Scientist: The target is the protein component of ribonuclease P from an unclassified Zixibacteria bacterium: MKDESLPKLLILKSKKEFEEVFEKGSRKSSGNLTIYCYTSNQPGIKFGFLADKRIKKSVSRNKLKRWLREIVRKNKEKFSSGQKTIFFAKKEALDKTYWDLYADFEKLFE

The starting antibody Fv is: VH: QVQLQESGPGLVKPSETLSLTCTVSGGSVSNTALEWGWIRQPPGKGLEWIGSIYYGESPYYNPSLKSRVTISVDTSKNQFSLKMNSMTAADTAVYYCARAQPLIVVGPELEITMTIVYWGQGTLVTVSS VL: QSALTQPPSVSGAPGQRVAISCTGSSATISDDNYVHWYQQLPRTAPKLLIYGNDQRYSGVPDRFSGSQSGTSASLVITGLQPEDEADYFCQSYDDDLEAKVFGTGTKVTVL

Modelled complex:
Amino acid sequence: MKDESLPKLLILKSKKEFEEVFEKGSRKSSGNLTIYCYTSNQPGIKFGFLADKRIKKSVSRNKLKRWLREIVRKNKEKFSSGQKTIFFAKKEALDKTYWDLYADFEKLFE
Amino acid sequence: QVQLQESGPGLVKPSETLSLTCTVSGGSVSNTALEWGWIRQPPGKGLEWIGSIYYGESPYYNPSLKSRVTISVDTSKNQFSLKMNSMTAADTAVYYCARAQPLIVVGPELEITMTIVYWGQGTLVTVSS
Amino acid sequence: QSALTQPPSVSGAPGQRVAISCTGSSATISDDNYVHWYQQLPRTAPKLLIYGNDQRYSGVPDRFSGSQSGTSASLVITGLQPEDEADYFCQSYDDDLEAKVFGTGTKVTVL
């Protein structure tokens, strides 16, 4: 099992799961990061990670998603049961650092 | 069920202002993930995007129309609206309100695209003396 | 803002294949954006058919398919049915204008 940063039980994977958050939730943006959040009546916490297709290299998109997973892992206490949160790395994140994304995360969760 | 319904006058005199309202049921205009828009279609012709708004953000407009268009949201009535100044015969069209939302594109990776998913029934606006 | 060109009409007999092109530019159709397709039955509002170049929206039969290559996109209907007689519009986002743009529209006639 590759249970490195977040248990896979906590990861949104299907198209339907993502689209539920988009349709029922809300959006907030800061600098290089957009989040979509929906709180359901079902217990548990779920996370999704996406990157803008205009970030052409898959290595770059995967790095940004990996950084976001690490930020979430270190800040799990900021999330409550029932919350489904999707993190989207905007195209502006291409040449940014882990700490730039961390700053955006902190701003969105103030 | 999400439903969008346009309302407003079907007849507008030249040089006057068109005012249309879209009433949303089965959802909330204050959902910040969704984009609310207006599209028109002259009789027998194609579709033209007029403009769109995310709740809480500045609207954005078709550059060819932006000087005379205003889109706004009224959360107390769960509505969004279009005003278009200085109407002419060329503005005669069916006017649609619409909701766009992110949809998932399945490829080598999951990606998103804002997509117009729900359309109102449309309302014909005729500009005539 | 008709920056997307479609043939005015195409036709086919029931069971045949028809294709509708949507020709744009690097500002309207590229690897940086997506093309969506709408079906408009007579006297009705458009409805979403294909999004993201090739994704069928919920409830759309698998005889509809979409693709994008270079600055062009295509909608293909296989096994054409009488109920497919409608107008079809492509739609994308023009990066230079920062505006949504629709294609000129194609009437599909079932013979």

All structures and binding outcomes here are computed, not measured.

What does H:L110→F do, numbering sequentially along the heavy (H:) and light (L:) chains and leaving target residues unprefixed?

Colleague: It is predicted to strengthen binding. In CDR-H3, leucine rests against F18 alone, while phenylalanine also reaches S14 and K15. The broader ring probably covers this patch better. This mutant becomes the template.

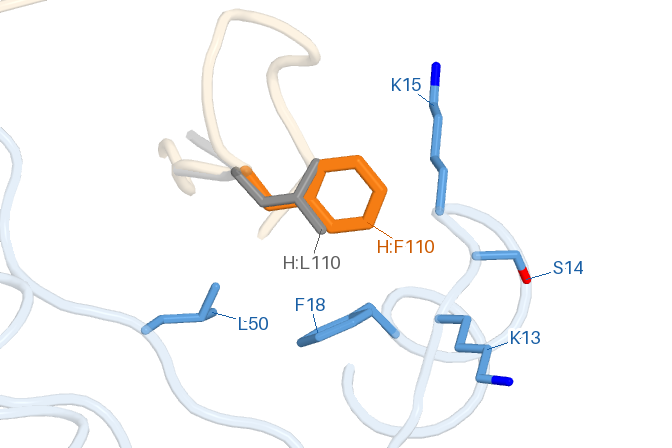
H:L110→F near K13, S14, K15, F18 and L50, with the old side chain gray, the new one orange and target residues blue. Only one of the repeated predictions is pictured each time, with dashes for its possible hydrogen bonds; the text counts only contacts that most of the models share.

Scientist: And H:P102→L with H:I104→A, in the same loop?

Colleague: The pair scores below the template. Leucine keeps proline's contacts with F22 and Y36. Alanine retains the backbone hydrogen bond to E19 but loses isoleucine's packing against F18 and F22. That lost hydrophobic contact is a plausible cost, though this mutant cannot separate the changes.

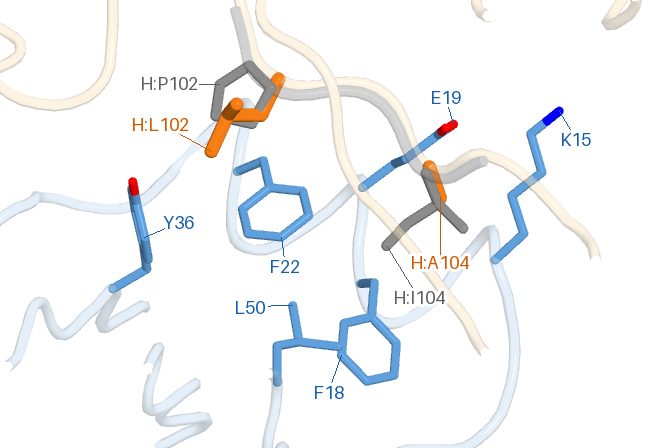
H:P102→L and H:I104→A with K15, F18, E19, F22, Y36 and L50.

Scientist: What about H:A33→E in CDR-H1?

Colleague: It is predicted to bind far more weakly. Alanine sits against S26 and Y36 on the target's strands. The mutant cannot be placed reliably, so its contacts are unknown, but a longer, charged side chain may not fit there.

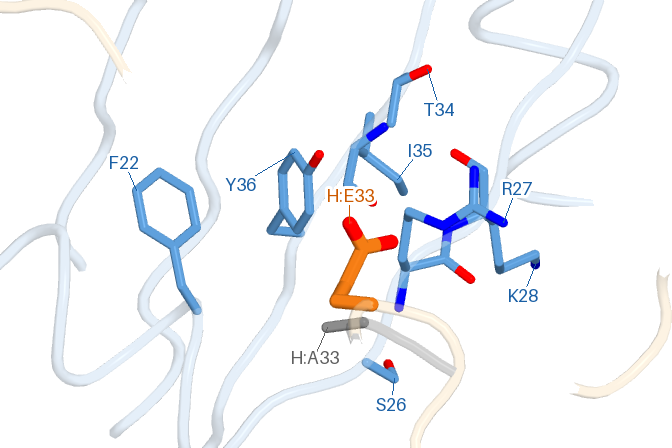
H:A33→E, laid onto the template's pose, near F22, S26, R27 and Y36.

Scientist: How does H:E111→H fare in CDR-H3?

Colleague: It scores above the template and is carried forward. Glutamate lies against K53 without forming a salt bridge. Histidine keeps that packing and adds a hydrogen bond to the backbone of A51, which may serve better than an unpaired charge.

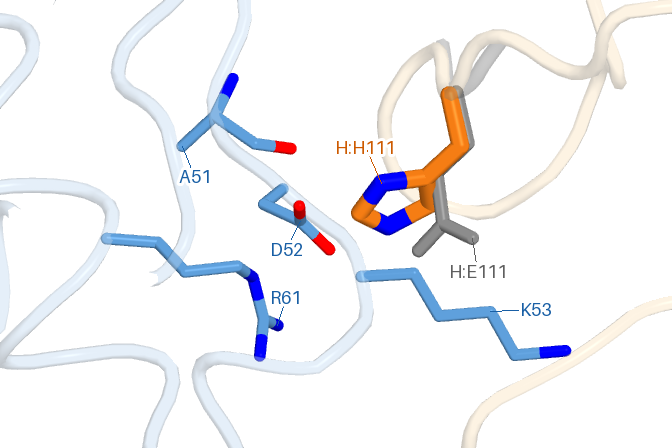
H:E111→H with A51, D52, K53 and R61.

Scientist: Suppose we combine H:E57→D and L:Y51→R?

Colleague: Together they are predicted to weaken binding greatly. In CDR-H2, aspartate preserves the salt bridge to R27. The framework tyrosine hydrogen-bonds to K15, whereas arginine brings a positive charge beside that lysine, despite pairing with E19. H:F110 also loses touch with K15. Repulsion is a likely contributor, but neither change is tested alone.

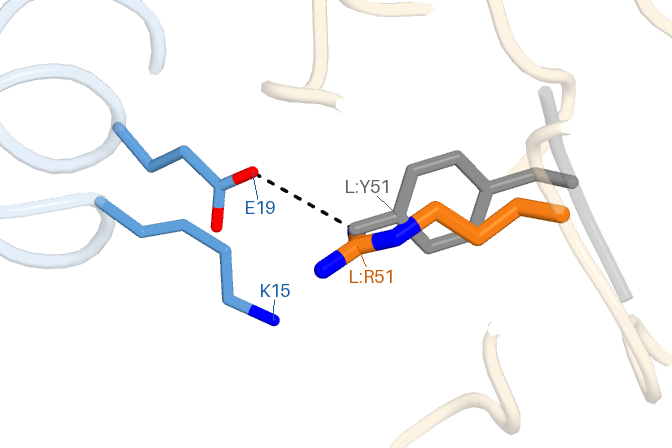
L:Y51→R with K15 and E19.

Scientist: What happens with L:D95→E in CDR-L3?

Colleague: It scores level with the template, which stays as it is. Aspartate has no lasting contact, while the longer glutamate reaches R54. That salt bridge brings no evident gain, perhaps because water competes for both charges.

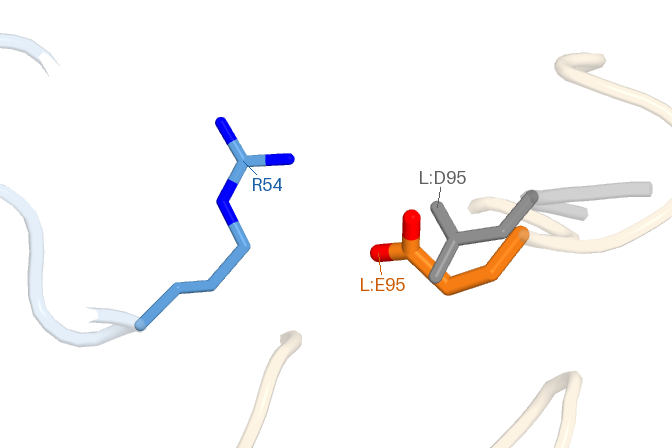
L:D95→E with R54.

Scientist: And L:Y34→K in CDR-L1?

Colleague: That mutant is predicted to bind much more weakly. Tyrosine packs against K53, and lysine does too, but sets like charges side by side. The hydrogen bonds from H:H111 to A51 and from L:N33 to K53 also disappear, suggesting that repulsion unsettles the neighborhood.

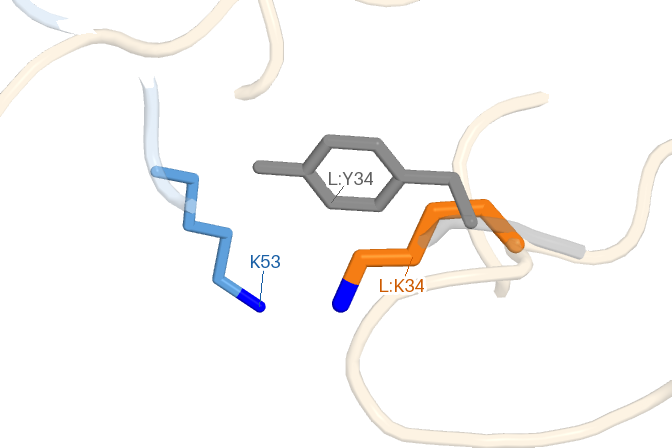
L:Y34→K with K53.

Scientist: Where does H:F110→T land?

Colleague: Far below the template in score. Phenylalanine spans K13, S14, K15 and F18 in this model, while threonine touches only L50. H:I104 also loses its hold on E19, and H:R99 its salt bridge to E23. A small polar residue apparently cannot anchor the loop against this helix.

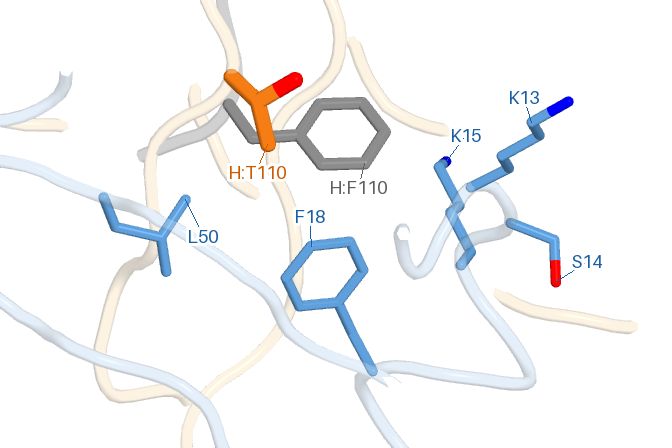
H:F110→T with K13, S14, K15, F18 and L50.

Scientist: What about H:V106→W with H:H111→E?

Colleague: They are predicted to weaken binding sharply, and no trustworthy arrangement of the complex emerges. In the template, valine touches K15, and histidine contacts A51 and K53. Earlier designs accommodate glutamate at H:111, so crowding by tryptophan is a reasonable suspicion, though unproven.

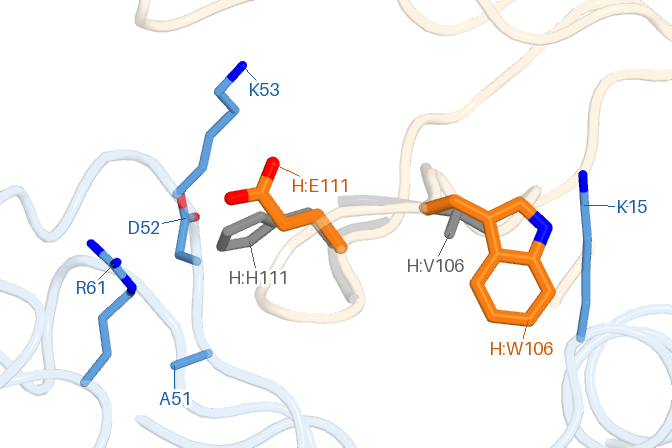
H:V106→W and H:H111→E with K15, A51, D52, K53 and R61.

Scientist: And H:H111→Q?

Colleague: Predicted binding is essentially unchanged, and histidine stays. Glutamine still lies against K53 and hydrogen-bonds to its backbone instead of A51's. Both residues can donate a hydrogen bond, which glutamate's charged side chain cannot, and that may be what counts.

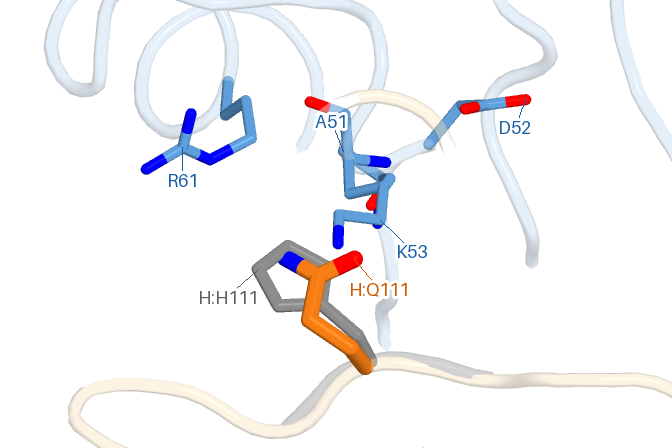
H:H111→Q with A51, D52, K53 and R61.

Scientist: What does H:E109→Y do in CDR-H3?

Colleague: It is predicted to weaken binding. Glutamate forms salt bridges with R61 and K65 on a target helix. Tyrosine lies against S58 and R61, but that packing seems a poor substitute for the charge pairing.

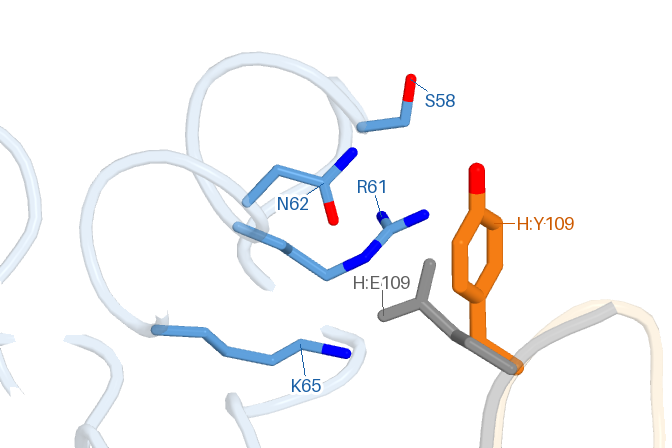
H:E109→Y with S58, R61, N62 and K65.

Scientist: How about H:E109→W together with L:Y51→H?

Colleague: This mutant scores below the template. Histidine maintains the hydrogen bond to K15. Tryptophan spreads over A51, R61, N62 and K65, and H:F110 gains a backbone hydrogen bond to A51, yet the salt bridges are gone. That echoes the tyrosine result, although the light-chain change may contribute.

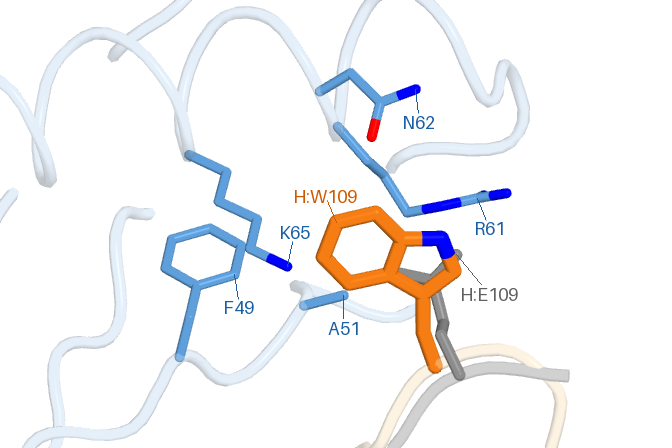
H:E109→W with F49, A51, R61, N62 and K65.

Scientist: And H:Y54→S with L:Y34→T?

Colleague: The combination is predicted to bind more weakly. The CDR-H2 tyrosine lies against R27 and the CDR-L1 tyrosine against K53, while their short replacements hardly reach either. H:H111 also loses its bond to A51. Aromatic rings suit long, positive side chains, so either loss could matter.

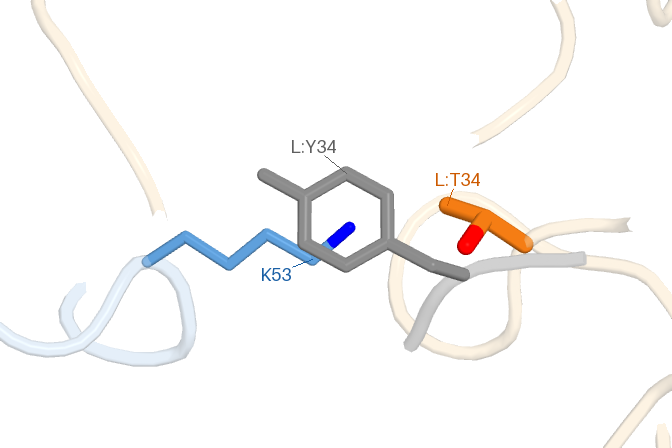
L:Y34→T with K53.

Scientist: What comes of H:A33→Q with H:F110→L?

Colleague: It scores far below the template. Where alanine touches only Y36, glutamine hydrogen-bonds to the backbones of V21, F22 and G25 and packs more widely. However, H:N31 loses its bond to E23 and H:I104 its bond to E19, while leucine falls back to F18 alone. Leucine is already the less favored choice at H:110, so glutamine's share is uncertain, but its extra contacts do not rescue the pair.

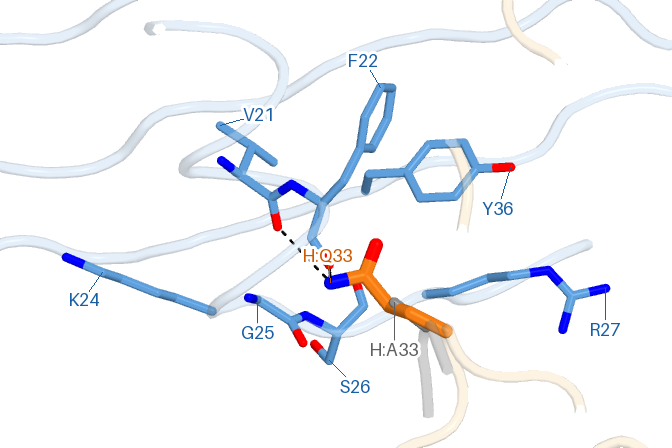
H:A33→Q with V21, F22, K24, G25, S26, R27 and Y36.

Scientist: And H:P102→L with L:D95→E?

Colleague: This pair is predicted to bind more tightly and becomes the template. Leucine contacts F22 and Y36 just as proline does, and glutamate finds no stable partner this time, so the contacts do not explain the gain. Since L:D95→E alone is neutral, leucine is the likelier source, perhaps through a better fit against the rings. That also casts suspicion on H:I104→A in the earlier pairing.

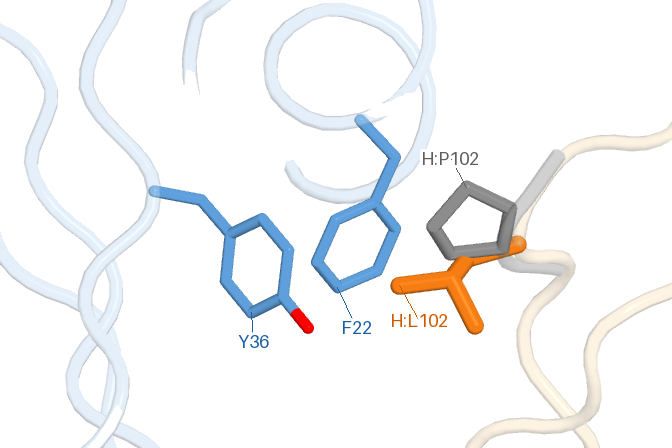
H:P102→L with F22 and Y36.

Scientist: Which design comes out best overall?

Colleague: The one carrying H:L110→F, H:E111→H, H:P102→L and L:D95→E. It is predicted to bind far more tightly than the start, with a confidently modelled interface: VH: QVQLQESGPGLVKPSETLSLTCTVSGGSVSNTALEWGWIRQPPGKGLEWIGSIYYGESPYYNPSLKSRVTISVDTSKNQFSLKMNSMTAADTAVYYCARAQLLIVVGPEFHITMTIVYWGQGTLVTVSS VL: QSALTQPPSVSGAPGQRVAISCTGSSATISDDNYVHWYQQLPRTAPKLLIYGNDQRYSGVPDRFSGSQSGTSASLVITGLQPEDEADYFCQSYDEDLEAKVFGTGTKVTVL

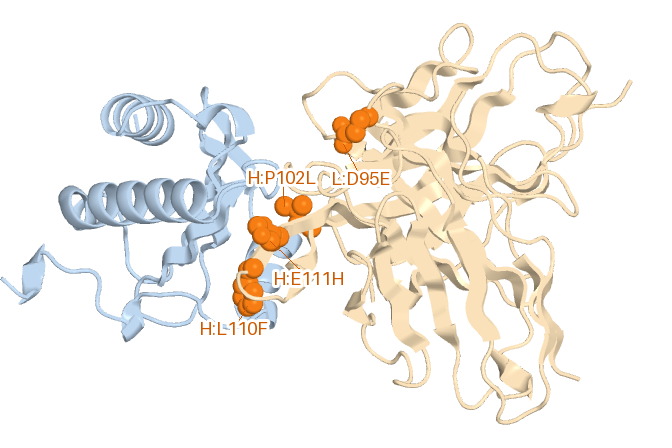
The whole final complex, with the target pale blue, the binder pale orange and side chains that differ from the start as orange spheres.

Scientist: So what does this target want from a binder?

Colleague: The predictions favor hydrophobic CDR-H3 side chains against the helix bearing F18 and F22: a broad ring at H:110, isoleucine at H:104 and probably leucine at H:102, with H:I112 also touching F22 and F88. At H:111 they favor a hydrogen-bond donor, histidine or glutamine, that reaches the target's backbone.

The surrounding positive residues are best met by glutamate at H:109, for R61 and K65, and apparently by tyrosines at L:34, H:54 and L:51, for K53, R27 and K15. Salt bridges from H:E57 to R27, H:R99 to E23 and L:D32 to K56 persist, though their individual worth is untested.

The predictions argue against positive charges beside K53 or, less certainly, K15, against shrinking the hydrophobic anchors, and against trading the H:109 charge for an aromatic ring. H:33, and possibly H:106, seem best kept small. An added contact does not by itself mean tighter predicted binding, especially when existing ones are lost.